Reshaping a minibinder against a filamentous hemagglutinin domain

The binder covers a stretch of strands and adjoining loops on a filamentous hemagglutinin N-terminal domain-containing protein from Arcobacteraceae. Every structure and binding outcome here comes from prediction rather than measurement.

Target: MFFNHEYKNQFRILKGGLVSLVVASNLYGAPTGGTVVSGTATINQNGNTTNINQSSNKAIINWQDFSIKSNETVNFNQPNANSITLNRVIGNEKSIIDGALNANGQVWLVNSNGVLFGKNAKVNTAGI

Starting binder, 63 residues: MKYFDKNGIIAISKESLPKDVKGIKYIKKEDFIELLKKNFDEKTLKKNGLTFEEIEELFKPVE

This is the structural model for those sequences.
């Protein structure tokens, strides 16, 4: 049995706020369950860093969960500034972005459960 | 719904977005659909559950 992480108290949560025990199960950092469904990319996780290395100009990755804790980093390494990684969350959890998201191209994140940016979020991408 | 500009993350959500996150910008449903069609072919989008109808469902109010 796990509690919600204490860092949840640092989020602005508008609806469906996630609470419970400070648990490792609620907002395990680092995106999980990534499957490249279009294009070519690899996903490597070392410690608190997730590296997505994309060799195609465009890719689609389905994720079970996509969240970034305040002490975590997700890097998208893409061929150029016009490259796109479309990330779709297919699981049932919202995405809580409270850490670093870096990219040299565009990163699209789609989550019908919602996306929440915490006060510690650091986003450095080329955008769209 | 929430979206991000060309220098940020594109997110589609039924929930509000924090005001103080840089590089984030709202994008209309129609503009997002145009970006999808412009950057991905329809067969790829359909295979991955991102058809026009499925994107429309993301923008609908929660019942």
């Amino acid at each position: 049995m796990f509690f919600n992480h204490e860092y949840k108290n640092q989020f602005r949560i508008l609806k469906g706020g996630l609470v419970s025990l400070v648990v490792a199960s609620n907002l395990y950092g680092a995106p999980t369950g990534g499957t490249v469904v279009s294009g070519t990319a690899t996903i490597n996780q070392n410690g608190n860093t997730t590296n997505i290395n994309q060799s195609s100009n465009k890719a689609i990755i389905n994720w079970q969960d996509f969240s970034i804790k305040s002490n975590e980093t997700v890097n998208f390494n893409q061929p150029n500034a016009n490259s796109i990684t479309l990330n779709r969350v297919i699981g049932n959890e919202k995405s809580i972005i409270d850490g670093a998201l870096n990219a040299n191209g565009q990163v699209w994140l789609v989550n019908s459960n919602g996306v929440l940016f915490g006060k510690n979020a650091k986003v450095n991408t080329a955008g769209i | 719904m929430k979206y991000f500009d060309k220098n940020g993350i594109i997110a589609i959500s039924k929930e509000s977005l924090p005001k103080d996150v840089k590089g984030i910008k709202y994008i209309k449903k129609e503009d997002f659909i145009e970006l999808l069609k412009k950057n991905f072919d329809e067969k790829t989008l359909k295979k991955n559950g991102l058809t026009f109808e499925e994107i429309e469902e993301l923008f609908k109010p929660v019942e």

The binder's second strand pairs with target Val107 and Leu109, while its first helix lies over target Trp108. Below, replaced residues belong to the binder and the partners they touch belong to the target. Each variant is built on, and compared with, the best design so far, the incumbent.

Step 1. Asp5→Val/Ser16→Ile changes first- and third-strand residues without steady target contacts. Is the variant predicted to bind less or more avidly? Result: more avidly; it becomes the incumbent. Neither new residue makes steady contact, though binder Ile9 gains Val107. These β-branched side chains may stabilize the binder's strands.

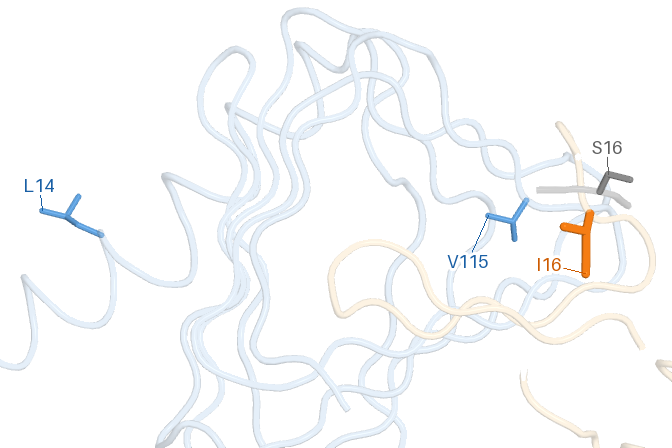
Ser16→Ile near target Leu14 and Val115, with the old side chain gray, the new orange and target residues blue. The close-ups each come from a single predicted structure, whose polar contacts are dashed; some don't hold up in repeat predictions, and the text doesn't count them.

Step 2. Lys6, in the first strand, grazes Phe117 and Val123; Ile10 pairs with Val107 and Leu109 and rests on Trp108. What happens to predicted affinity with Lys6→Ser/Ile10→Phe? Result: it falls. Phe10 keeps those contacts, but Ser6 and binder Ile9 lose Phe117, perhaps leaving that ring underpacked.

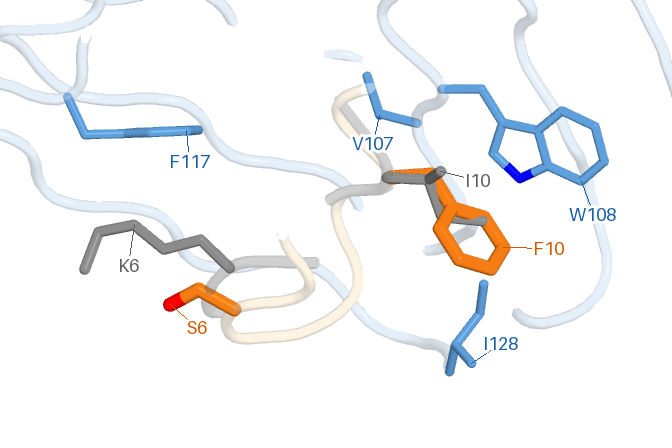
Lys6→Ser/Ile10→Phe with target Val107, Trp108, Phe117 and Ile128.

Step 3. Asn39, in the first helix, hydrogen-bonds to target Lys58 and touches Ile84 and Trp108; loop residue Leu50 meets Leu86. Is Asn39→Phe/Leu50→Ile expected to increase affinity? Result: no; a decrease is expected. The variant cannot be placed reliably, so crowding by the new ring is only a guess.

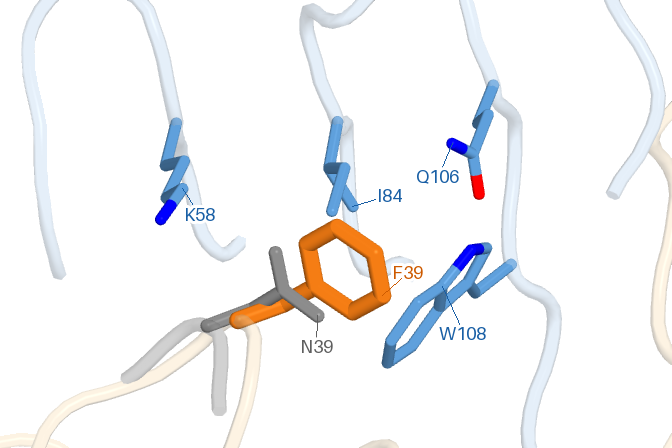
Asn39→Phe, overlaid on the earlier pose, with target Lys58, Ile84 and Trp108.

Step 4. Loop residue Asn7 makes a backbone hydrogen bond to Thr125, and helical Leu36 touches Trp108. Might Asn7→Ile/Leu36→Ile be expected to bind more poorly? Result: yes, poorer binding is expected. No dependable pose emerges; β-branching may suit neither the turn nor the helix.

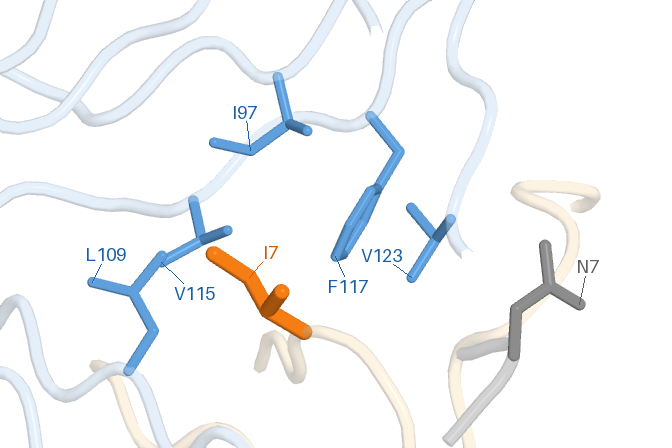
Asn7→Ile, overlaid on the earlier pose, with target Phe117 and Val123.

Step 5. Ala11, in the second strand, contacts Val115 and Phe117; helical Leu35 contacts Trp108. Rank Ala11→Gly/Leu35→Phe against the incumbent: which is predicted to bind more strongly? Result: the incumbent. The variant's placement is uncertain. Glycine may loosen the strand, or phenylalanine may crowd Trp108.

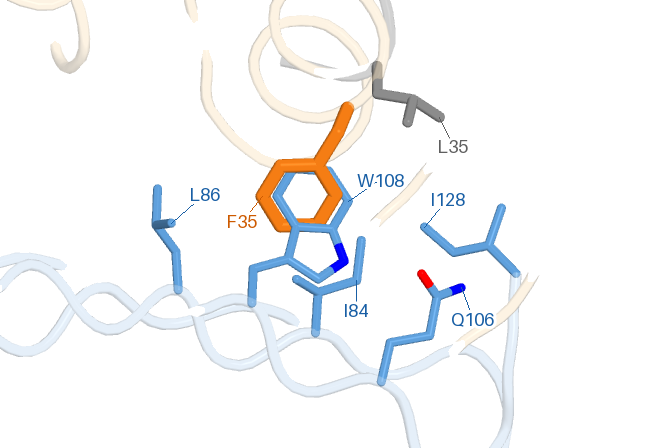
Leu35→Phe, overlaid on the earlier pose, with target Ile84, Leu86 and Trp108.

Step 6. Ala11 touches Val115 and Phe117, while Ile12 pairs with Leu109 and Asn111 and touches Val110. Would Ala11→Phe/Ile12→Val lose grip in the model? Result: no, its predicted grip tightens greatly; both replacements are kept. Val12 preserves its contacts, Phe11 adds Leu109, and binder Glu15 now pairs with Val115. The ring plausibly fills hydrophobic space, though its contribution is not isolated.

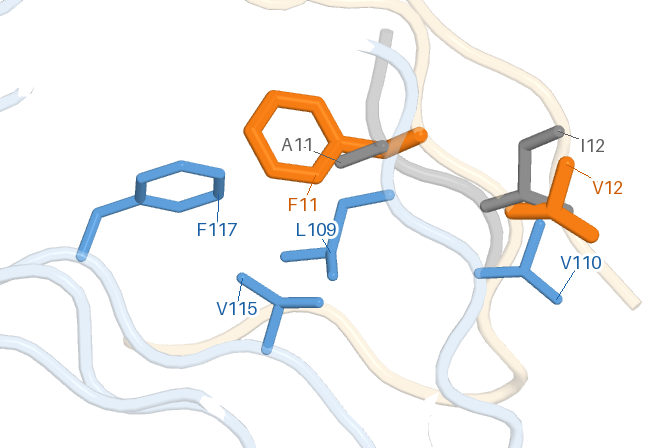
Ala11→Phe/Ile12→Val with target Leu109, Val110, Val115 and Phe117.

Step 7. Lys6 now lies on Phe117; Glu15, in the third strand, salt-bridges Lys94 and pairs with Val115. Is Lys6→Tyr/Glu15→Asp predicted to bind less or more avidly? Result: less avidly. Tyr6 retains Phe117 and Asp15 keeps the pairing, but the salt bridge disappears, probably because aspartate is too short.

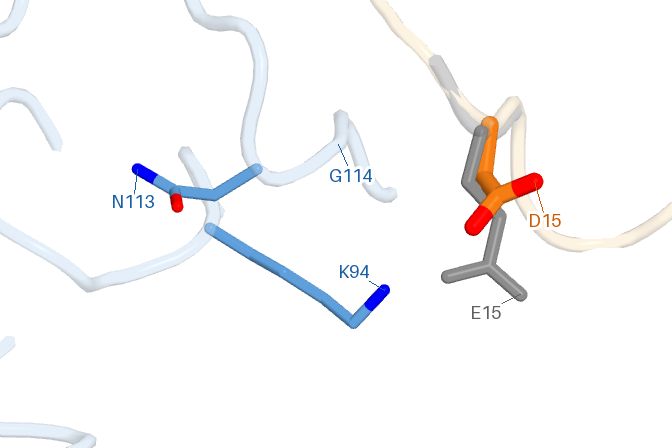
Glu15→Asp with target Lys94, Asn113 and Gly114.

Step 8. Terminal Met1 touches Ser112; second-strand Ile9 sits among Leu101, Val107, Val123 and Thr125. What happens to computed affinity with Met1→Arg/Ile9→Met? Result: it falls sharply. Arg1 has no steady partner, and although Met9 keeps the same neighbours, binder Phe11 loses Val115. Flexible methionine may anchor the strand less well.

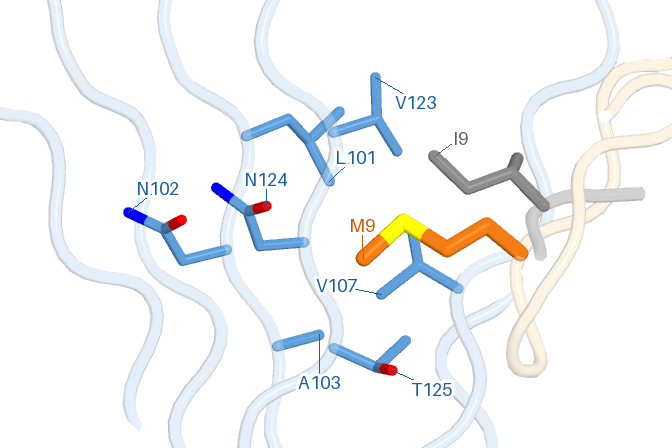
Ile9→Met with target Leu101, Val107, Val123 and Thr125.

Step 9. Lys6 contacts Phe117, and loop residue Leu58 has no steady partner. Is Lys6→Tyr/Leu58→Lys expected to increase affinity? Result: yes, an increase is expected; this is the new incumbent. Tyr6 stays on Phe117, binder Lys58 hydrogen-bonds to Asn92, Asn113 and the Gly91 backbone, and binder Phe59 gains Arg88 and Ile90. A long amine-tipped side chain seems suited to these polar loops. Tyr6's presence here also points to Asp15 as the likelier liability in step 7.

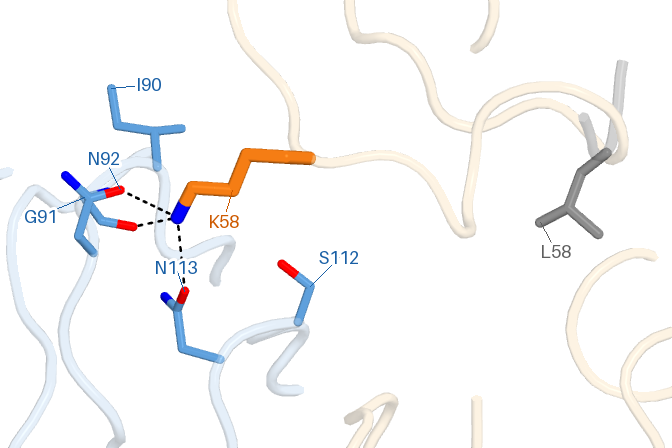
Leu58→Lys, the old binder overlaid on the new pose, with target Gly91, Asn92 and Asn113.

Step 10. Val12 pairs with the target strand and covers Val110; loop residue Gly49 makes a backbone hydrogen bond to Arg88. Might Val12→Ser/Gly49→Ser be expected to bind more poorly? Result: yes, much poorer binding is expected. Ser12 keeps its contacts, but Ser49 loses Arg88 and binder Lys58 loses Gly91 and Asn113. The loop may need glycine's flexibility, and serine offers Val110 little hydrophobic surface.

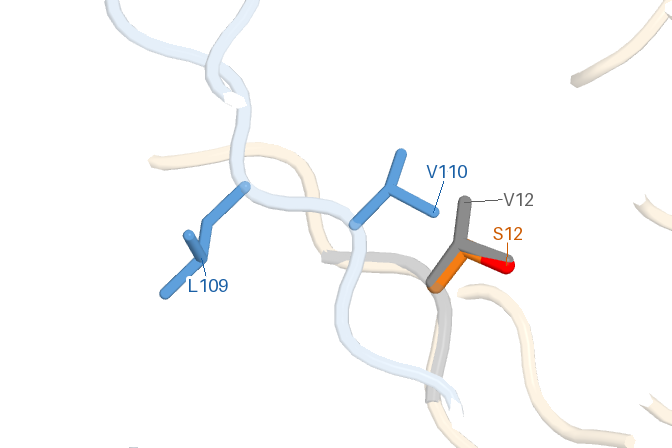
Val12→Ser with target Leu109 and Val110.

Step 11. Tyr6 touches Phe117; Phe11 touches Leu109, Val115 and Phe117. Which is predicted to bind more strongly, Tyr6→Trp/Phe11→Tyr or the incumbent? Result: neither; they look about equivalent, and the incumbent stays. Trp6 adds Ala121 and Tyr11 keeps the same partners, suggesting room for alternative aromatics.

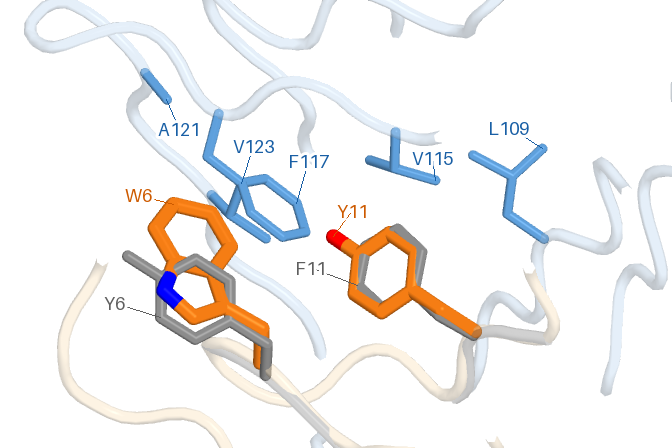
Tyr6→Trp/Phe11→Tyr with target Leu109, Val115, Phe117 and Ala121.

Step 12. First-strand Phe4 rests on Phe117, while Glu15 engages Lys94 and Val115. Would Phe4→Arg/Glu15→Met lose grip in the model? Result: yes, its predicted grip loosens greatly. Arg4 loses contact, Met15 trades its partners for Phe117, and Val115 pairs with binder Lys14 and Ile16 instead. Removing the ring and the salt bridge may let the strands slip.

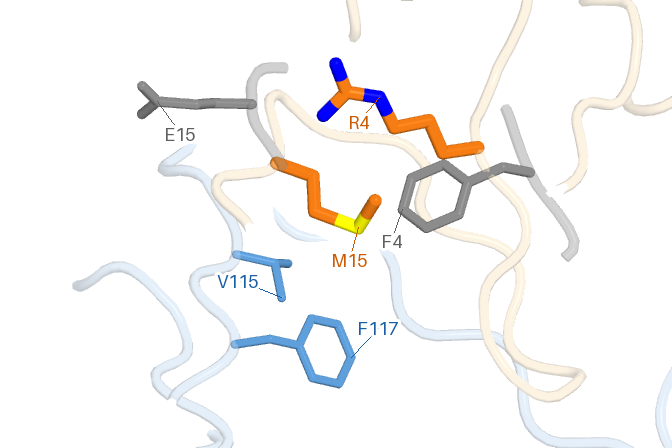
Phe4→Arg/Glu15→Met, the old binder overlaid on the new pose, with target Val115 and Phe117.

Step 13. Second-strand Ser13 hydrogen-bonds to the Asn111 and Gly114 backbones; Leu50 touches Leu86 and Arg88. Is Ser13→Thr/Leu50→Met predicted to bind less or more avidly? Result: less avidly. Thr13 keeps its bonds and adds Val115, but Met50 exchanges Leu86 for Val110, and binder Gly49 and Lys58 lose hydrogen bonds. The binder's loops may have shifted.

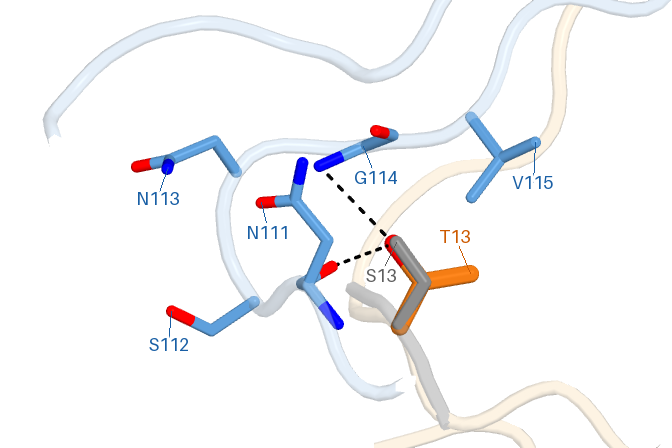
Ser13→Thr with target Asn111, Gly114 and Val115.

Step 14. Tyr6 contacts Phe117, and helical Phe32 contacts Trp108. What happens to predicted affinity with Tyr6→Trp/Phe32→Tyr? Result: it falls. Trp6 adds Ile97, Ala121 and Val123, and Tyr32 keeps Trp108, yet binder Gly49 loses Arg88 and binder Lys58 loses Gly91. Since Trp6 appeared tolerated in step 11, the hydroxyl of Tyr32 is the likelier cause.

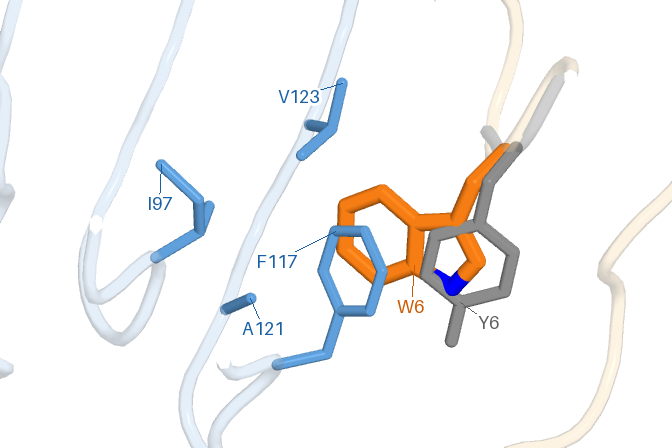
Tyr6→Trp with target Ile97, Phe117, Ala121 and Val123.

Step 15. Asn39 hydrogen-bonds to target Lys58 and touches Ile84; Leu50 meets Leu86 and Arg88. Is Asn39→Ala/Leu50→Ile expected to increase affinity? Result: no; a decrease is expected. Ala39 touches Trp108 and bonds to target Lys58 through backbone only, while Ile50 loses Leu86. Leucine's shape may matter, although position 50 never changes alone.

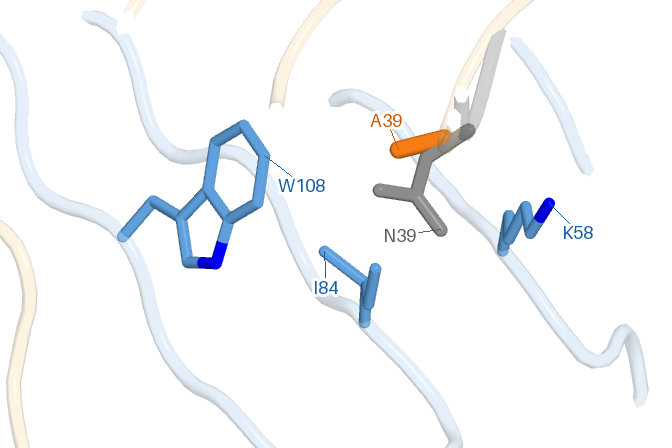
Asn39→Ala with target Lys58, Ile84 and Trp108.

Step 16. Loop residue Pro18 brushes Phe117; binder Lys58 bonds to Gly91, Asn92 and Asn113. Might Pro18→Ile/Lys58→Asp be expected to bind more poorly? Result: yes, far poorer binding is expected. Ile18 settles on Phe117, but Asp58 merely grazes Ser112. A short carboxylate presumably cannot stand in for a long hydrogen-bond donor.

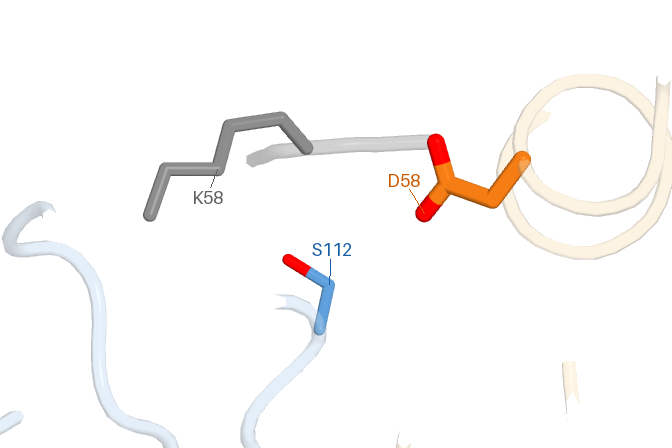
Lys58→Asp, the old binder overlaid on the new pose, with target Ser112.

Step 17. Phe11 spans Leu109, Val115 and Phe117, and Leu35 lies on Trp108. Rank Phe11→Ile/Leu35→Asn against the incumbent: which is predicted to bind more strongly? Result: the incumbent, by a wide margin. Ile11 misses Leu109, and Asn35 puts a polar amide against Trp108. Both plausibly weaken hydrophobic packing.

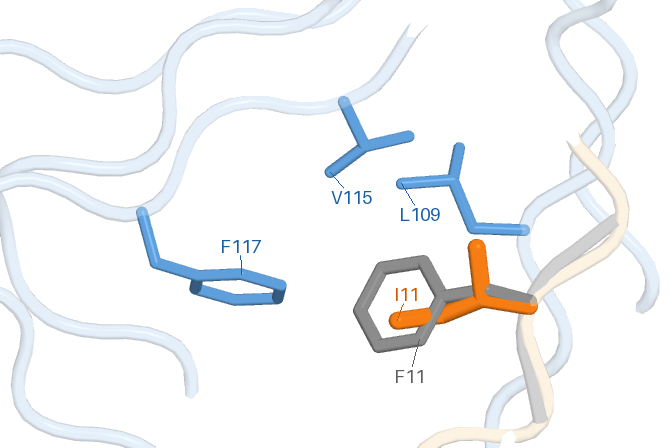
Phe11→Ile with target Leu109, Val115 and Phe117.

Step 18. In the binder's loops, Phe40 covers target Lys58, Ile60 and Leu86, and Phe59 covers Arg88 and Ile90. Would Phe40→Glu/Phe59→Leu lose grip in the model? Result: yes, its predicted grip loosens markedly. Glu40 keeps only target Lys58, and Leu59 trades Ile90 for Ser112. A charge probably suits the greasy Ile60 and Leu86 patch poorly.

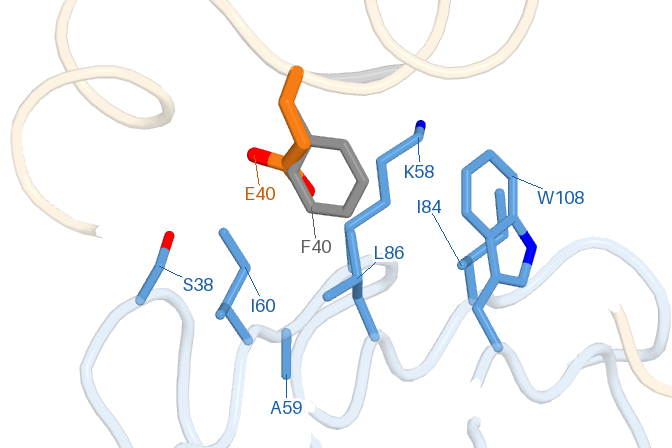
Phe40→Glu with target Lys58, Ile60 and Leu86.

The best design comes from step 9 and carries Asp5→Val/Lys6→Tyr/Ala11→Phe/Ile12→Val/Ser16→Ile/Leu58→Lys. It is predicted to bind far better than the start, with a confidently modelled interface.

Final binder: MKYFVYNGIIFVSKEILPKDVKGIKYIKKEDFIELLKKNFDEKTLKKNGLTFEEIEEKFKPVE

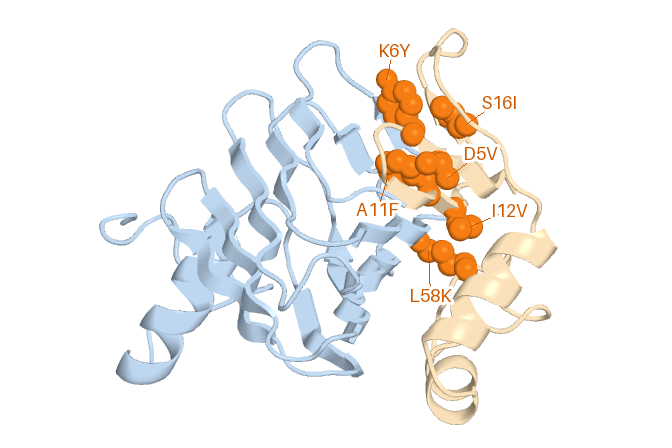
The final complex, with the target pale blue, the binder pale orange and side chains that differ from the start as orange spheres.

Because replacements come in pairs, preferences at single positions remain inferences. The predictions favor a binder strand paired along target Val107 to Asn111, with branched hydrophobic residues at binder positions 9, 10 and 12 and an aromatic at 11 reaching target Leu109, Val115 and Phe117. They also favor binder rings at 4 and 6 against target Phe117, binder Phe32, Leu35 and Leu36 over target Trp108, and binder Phe40, Leu50 and Phe59 across target Ile60, Leu86 and Ile90.

Around this core, the favored polar links join binder Glu15 to target Lys94, binder Asn39 to target Lys58, the binder Gly49 backbone to target Arg88, and binder Lys58 to target Gly91, Asn92 and Asn113. The predictions argue against shortening or neutralizing binder Glu15, making binder position 58 acidic, adding a side chain at 49, or putting polar residues on the hydrophobic patches.